A minibinder against an IraD/Gp25-like domain

The target is an IraD/Gp25-like domain-containing protein. The site is a helical face and the exposed edge of the β-strand beside it, with some surrounding loops.

Target sequence: MIGMDASTGKPLGGEDHLRQSVRDILSTPLGSRIGRREYGSLLPELLDQPMNAIGRMRLIAATALALARWEPRIRVTAVAVAPAATGVTTMTIDATRLDVPAPNARTRLLVPLARTA

Starting minibinder, 94 residues: NEEEEFEVEEDENGTERVRLGPNPKSSLAELILALLKALIKMAKKHEEDPEVKKVMKRLEKLKDRAEKKAKEGKLSAEELFDEFRDIIAGPPSQ

Backbone model:
Amino acid sequence: MIGMDASTGKPLGGEDHLRQSVRDILSTPLGSRIGRREYGSLLPELLDQPMNAIGRMRLIAATALALARWEPRIRVTAVAVAPAATGVTTMTIDATRLDVPAPNARTRLLVPLARTA
Amino acid sequence: NEEEEFEVEEDENGTERVRLGPNPKSSLAELILALLKALIKMAKKHEEDPEVKKVMKRLEKLKDRAEKKAKEGKLSAEELFDEFRDIIAGPPSQ
């Protein structure tokens, strides 16, 4: 299925749409909408915490769980969290795309997340 | 060696990578169980931290229950997901 860019109305290409969806899932706080939607991830809350061992564990787990639930076009095979520069933490996600033939199915997504906002 | 599942690595820059195996998991339950085991391995490397130790104990209990249910053919991905998410969301519950 080809997604649509809401701002332009043009179809998004497969990997661009996937990247946008992943960023949206990870950057949307759970419960940010009234009415009990569970869409999103714990990452916005977790990014406010110190980047120590427990914080990194929580970031990695939250990323893998959110994508497993909300992004069916991929299967996550690895997650890493880079040490944060001031205000930005980058999640590196290795995954296999289920919507692409096997020779080109592996992908790596780099998702920078800011704690402000 | 290169076929190890559930690896936790740290590079020279301090980046920790959690690998869920060389190939994608075929089911949600398998993925969550793999992540659970990998996080326990990661937690053991940091168990001197009291917060890590508390989380590790909760993860180990969940792993034991999940493995028992899997042997009985009763493992529920949704229940495992919910319990795991509660553990990582934060410690404070009354």

The binder's second strand pairs with the target's strand from Thr77 to Val81. Its helices cover target Met57, Ile60, Ala61, Leu65 and Ala68, a nonpolar patch bordered by arginines. Every structure and every shift in binding described here is computed, not measured. All changes are in the binder, and each variant is built on and compared with the current lead, initially the starting design.

1. R19Q changes a strand residue that grazes target Thr77 and Ala78, and L35H a first-helix leucine resting on target Ala61, Ala64 and Leu65. The pair is predicted to be neutral and is not kept. Gln19 stays peripheral, while His35 packs only against Ala64, so the leucine's full set of contacts seems dispensable.

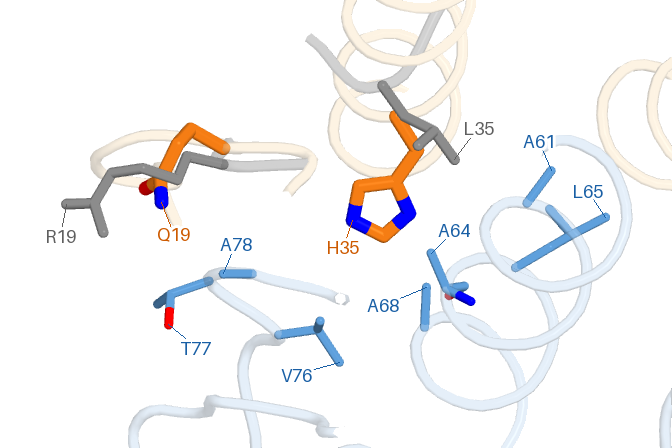
L35H and R19Q near target Ala61, Ala64, Leu65, Thr77 and Ala78, with old side chains gray, new ones orange and target residues blue. Each close-up shows one of several predicted models, with close polar atoms joined by dashes; a bond that most other predictions lack is treated as absent in the text.

2. S26R alters a loop serine with no steady target contact, and L35A shortens the leucine over target Ala61, Ala64 and Leu65. Computed binding goes down sharply. Arg26 finds no partner, and Ala35 only brushes Leu65. Alanine probably leaves a hollow that histidine could partly fill, though the added positive charge may also contribute.

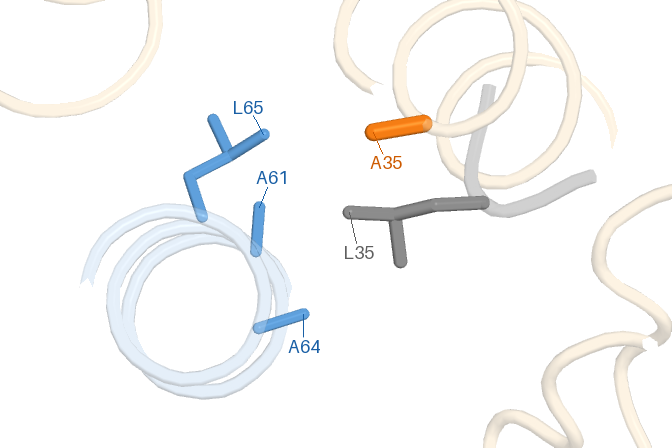
L35A beside target Ala61, Ala64 and Leu65.

3. R19E reverses the charge at the fringe of target Thr77 and Ala78, while F81H replaces a third-helix ring lying against target Leu65 and Arg69. Predicted affinity is about the same, and the starting design remains the current lead. Glu19 still makes little contact. His81 keeps both partners, suggesting that a smaller, more polar ring can serve here.

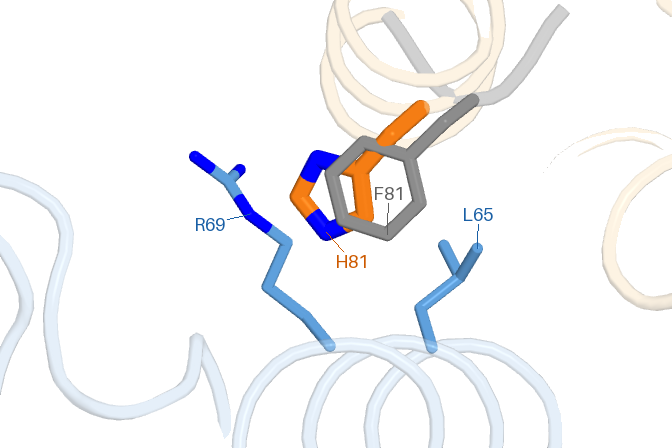
F81H against target Leu65 and Arg69.

4. R17I removes an arginine that packs on target Ala80 and forms a salt bridge with Asp94, close to the like-charged Arg108. P22V replaces a loop proline that skims target Arg106. Computed binding hardly moves, and neither change is retained. Ile17 keeps the Ala80 contact, and Val22 meets target Arg75. Losing an attraction and a repulsion together may roughly balance out.

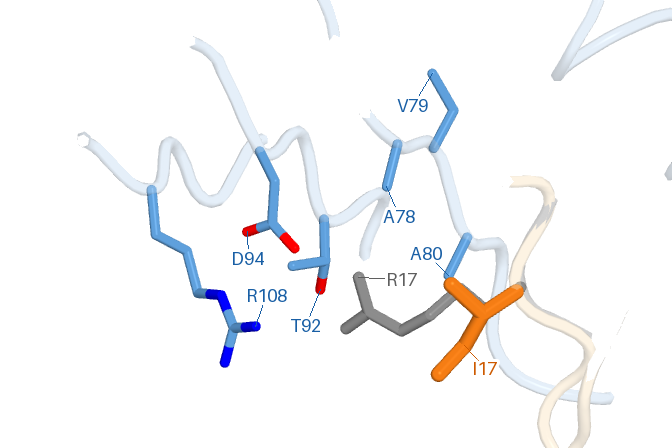
R17I among target Ala78, Ala80, Asp94 and Arg108.

5. E12P and S26M change two loop residues, neither in steady contact with the target. The predicted effect is neutral, leaving the current lead in place. Pro12 remains off the interface and Met26 just reaches target Arg75, so presumably neither buries much new surface.

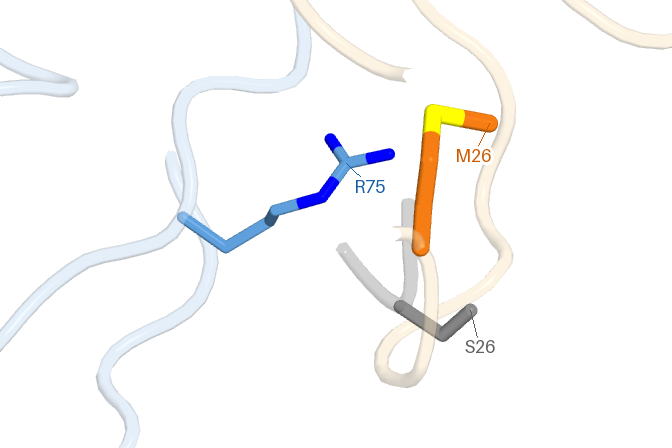
S26M near target Arg75.

6. R85M replaces an arginine that lies on target Leu42, near the positive Arg69. I88W enlarges an isoleucine packed among target Leu42, Arg58, Ala61 and Ala62. The variant is level with the current lead by the score and is set aside. Met85 sheds the charge and adds target Leu65, while Trp88 trades Leu42 and Ala62 for Met57 and keeps a backbone hydrogen bond to Arg58. This looks like packing redistributed without net gain.

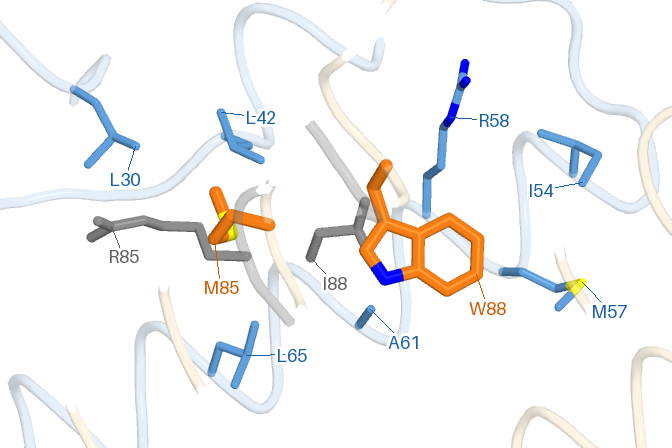
I88W and R85M among target Leu42, Met57, Arg58, Ala61 and Leu65.

7. P22V again replaces the proline grazing target Arg106, now with L31Q, at a first-helix leucine resting on target Ala68. Predicted affinity is higher, and both changes enter the current lead. Val22 packs against target Arg75, Gln31 packs on and hydrogen-bonds to it, and the backbone of binder Asn23 and Pro24 bonds to it too. An amide suits this polar rim. Since P22V brought no gain in variant 4, Gln31 is the likelier contributor, but it is never tested alone.

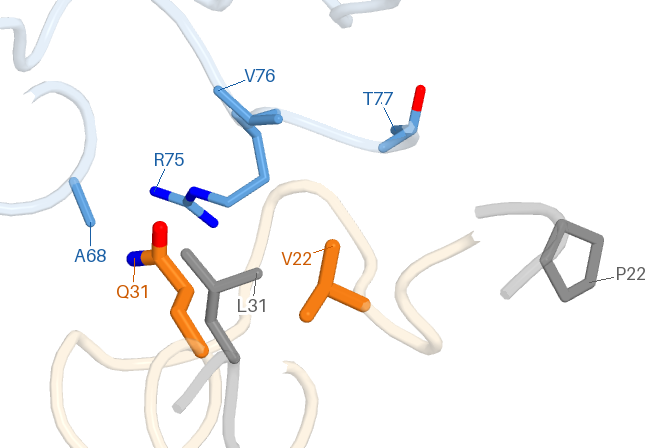
L31Q and P22V near target Ala68, Arg75, Val76 and Thr77.

8. R19F puts a ring where arginine brushes target Thr77 and Ala78, and K25R changes a loop lysine at the edge of target Arg75. Computed binding is essentially unchanged, so neither is adopted. Phe19 gains packing on Ala78, but Arg25 has no steady partner, and binder Val22 and Asn23 lose their contacts with Arg75. Position 19 appears indifferent to side-chain chemistry.

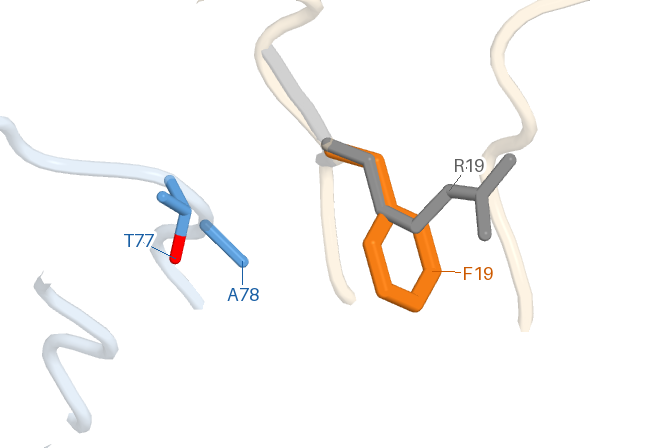
R19F over target Thr77 and Ala78.

9. R17I returns, removing the arginine that here lies across target Ala78 and Ala80, near Asp94 and Arg108. With it comes G90S, at a glycine barely reaching target Arg58. This combination is predicted to be neutral and is dropped. Ile17 holds on to Ala80, and Ser90 remains marginal. Once again the Asp94 salt bridge seems expendable.

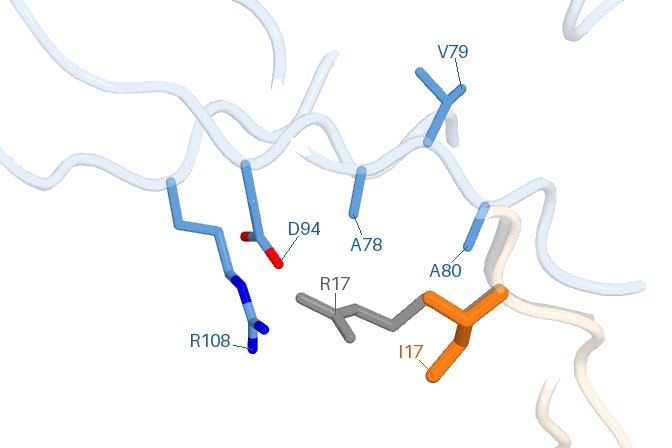
R17I beside target Ala78, Ala80, Asp94 and Arg108.

10. A43T adds a branch to an alanine sitting on target Met57, and R85W replaces the arginine on target Leu42. The result is expected to be a much weaker binder. Thr43 makes only glancing contact with Met57, while Trp85 spreads over target Leu42, Ala62 and Leu65. Threonine may fit poorly in this helical position, or the rigid ring may crowd a space that accepted flexible methionine. The contacts do not settle which.

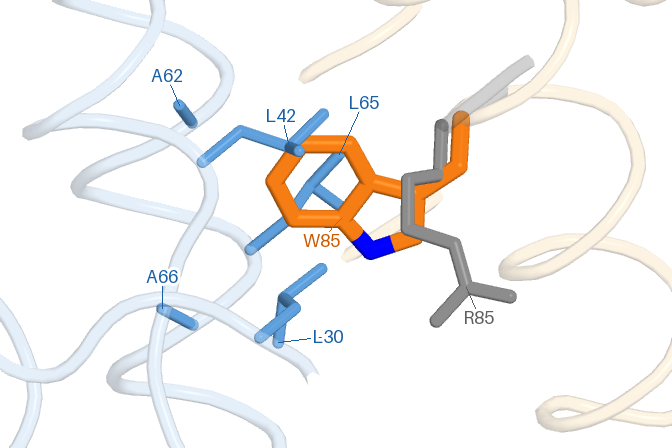
R85W among target Leu30, Leu42, Ala62, Leu65 and Ala66.

11. E16I replaces a strand glutamate salt-bridged to target Arg56, and R17Y the neighboring arginine that spans target Ala78 and Ala80 and pairs with Asp94. Computed binding goes down. Ile16 packs on Arg56 and target Ile60 and preserves the strand pairing, and Tyr17 covers both alanines, but both salt bridges are gone. As position 17 has tolerated losing its charge, the Arg56 bridge is the more probable cost.

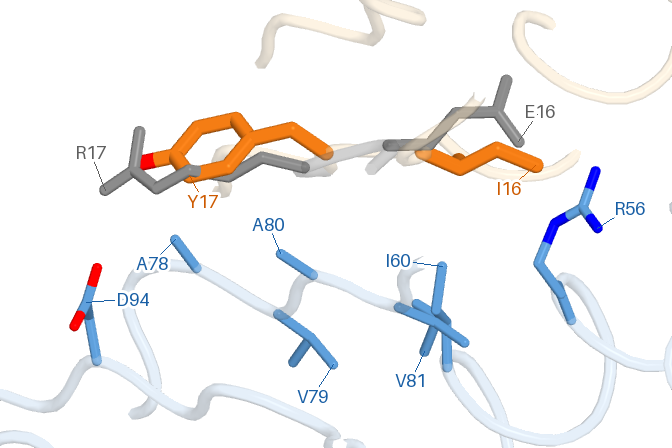
E16I and R17Y near target Arg56, Ile60, Ala78, Ala80 and Asp94.

12. L20Q changes a strand leucine packed on target Val76 and Thr77, and F84I a third-helix ring covering target Ala61 and Leu65. The variant is inferior by the score. Gln20 keeps its backbone hydrogen bond and packing with Thr77 but loses Val76, and Ile84 reaches only Leu65. Both changes thin the nonpolar packing, so either could be responsible.

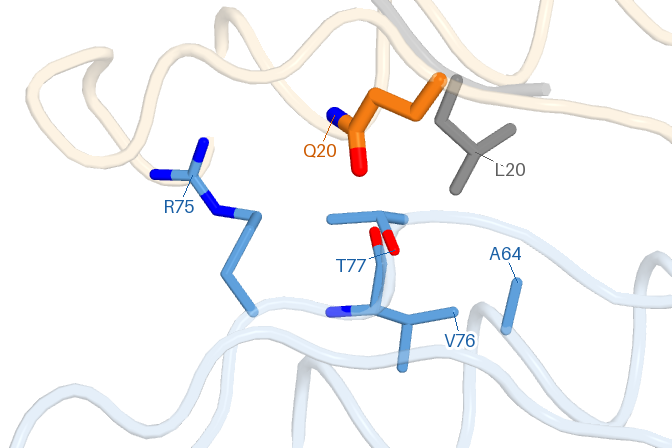
L20Q near target Ala64, Arg75, Val76 and Thr77.

13. P91M and S93N alter the C-terminal tail, where the proline grazes target Arg58 and the serine has no steady partner. Computed binding goes up, and this becomes the current lead. Met91 packs on target Ile54 and Arg58. Asn93 hydrogen-bonds to target Gln49, Asn52 and the Pro50 backbone, and lies against Pro50 and Ile54. Together they probably anchor the tail, with methionine covering nonpolar surface and the amide matching a polar loop. The gain comes even though binder residues 22 to 24 lose their contacts with target Arg75.

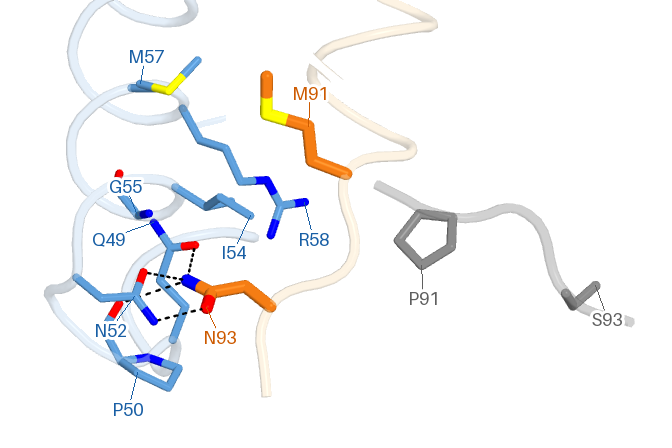
P91M and S93N near target Gln49, Pro50, Asn52, Ile54 and Arg58, with the old binder laid onto the new pose.

14. E16D shortens the acid paired with target Arg56, and F81Y adds a hydroxyl to the ring on target Leu65 and Arg69. The pair is predicted to be deleterious. Asp16 keeps the salt bridge and Tyr81 keeps both partners, so their contacts offer no clear explanation. Elsewhere, binder Gln31 comes off target Ala68, and Asn93 off target Ile54.

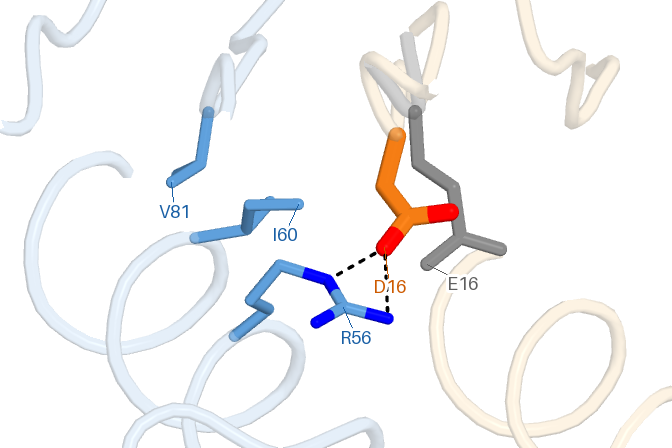
E16D beside target Arg56, Ile60 and Val81.

15. E16D again shortens the partner of target Arg56, this time with N23T, at a loop asparagine that brushes target Arg75. Predicted affinity holds steady, and the current lead stands. Asp16 maintains the bridge, while Thr23 stays peripheral. Either acid apparently works, which points to Tyr81, or its combination with Asp16, as the trouble in variant 14.

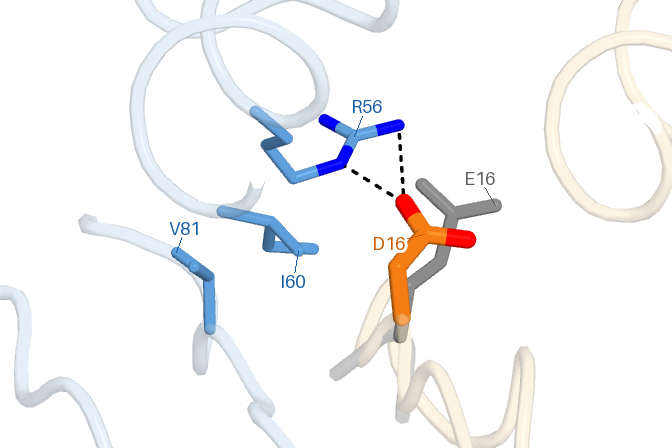
E16D with target Arg56, Ile60 and Val81.

16. E16R reverses the charge facing target Arg56, and F84W enlarges the ring on target Ala61 and Leu65. Predicted affinity is far lower. Arg16 loses the bridge and the backbone hydrogen bond to target Val81, and only skims that strand. Trp84 retains Leu65 alone, and binder Ile32 loses its contact there. Charge repulsion and an oversized ring are both plausible causes.

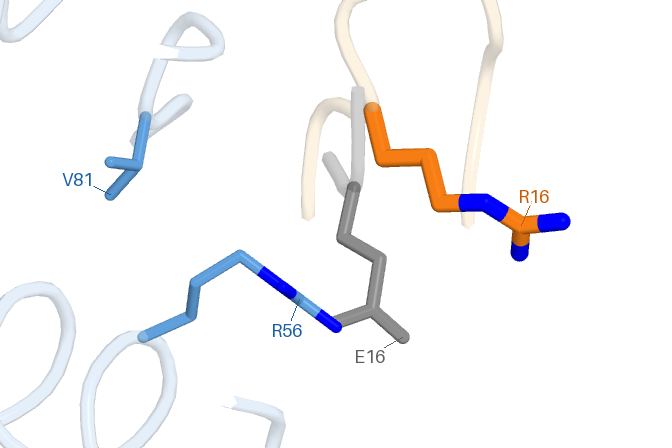
E16R near target Arg56 and Val81.

The best design by the score is variant 13, which carries P22V, L31Q, P91M and S93N and has a confidently predicted interface.

Final sequence: NEEEEFEVEEDENGTERVRLGVNPKSSLAEQILALLKALIKMAKKHEEDPEVKKVMKRLEKLKDRAEKKAKEGKLSAEELFDEFRDIIAGMPNQ

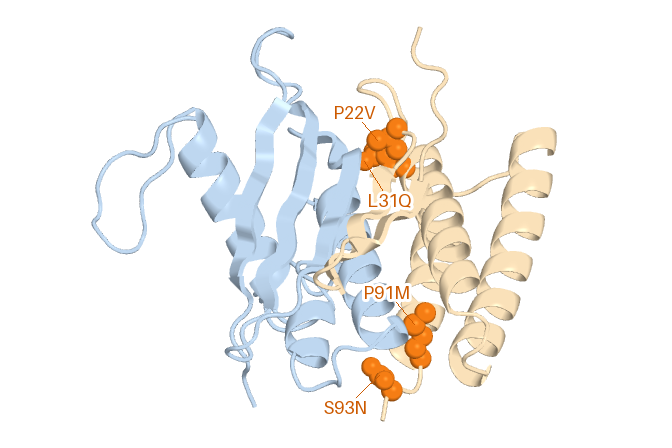
The final complex, with the target pale blue, the binder pale orange and side chains that differ from the start as orange spheres.

The predictions favor a binder that pairs with the target's strand through positions 16, 18 and 20, with an acid at 16 facing target Arg56 and leucine at 20 on target Val76. Over the target's helical face they favor fitted nonpolar packing, supplied by binder Leu35, Leu39, Met42, Ala43, Phe81, Phe84 and Ile88, although histidine passes at 35 and 81 and tryptophan at 88. The predicted gains lie at the rims: Gln31 with Val22 near target Arg75, and Met91 with Asn93 against target Ile54 and the Gln49 to Asn52 loop. Position 19 is permissive, and 17 can do without its charge.

The predictions disfavor a nonpolar or positive residue at 16, alanine at 35, glutamine at 20, tyrosine at 81, isoleucine or tryptophan at 84, and Thr43 with Trp85. Each was tested alongside a second change, so these cautions are inferences.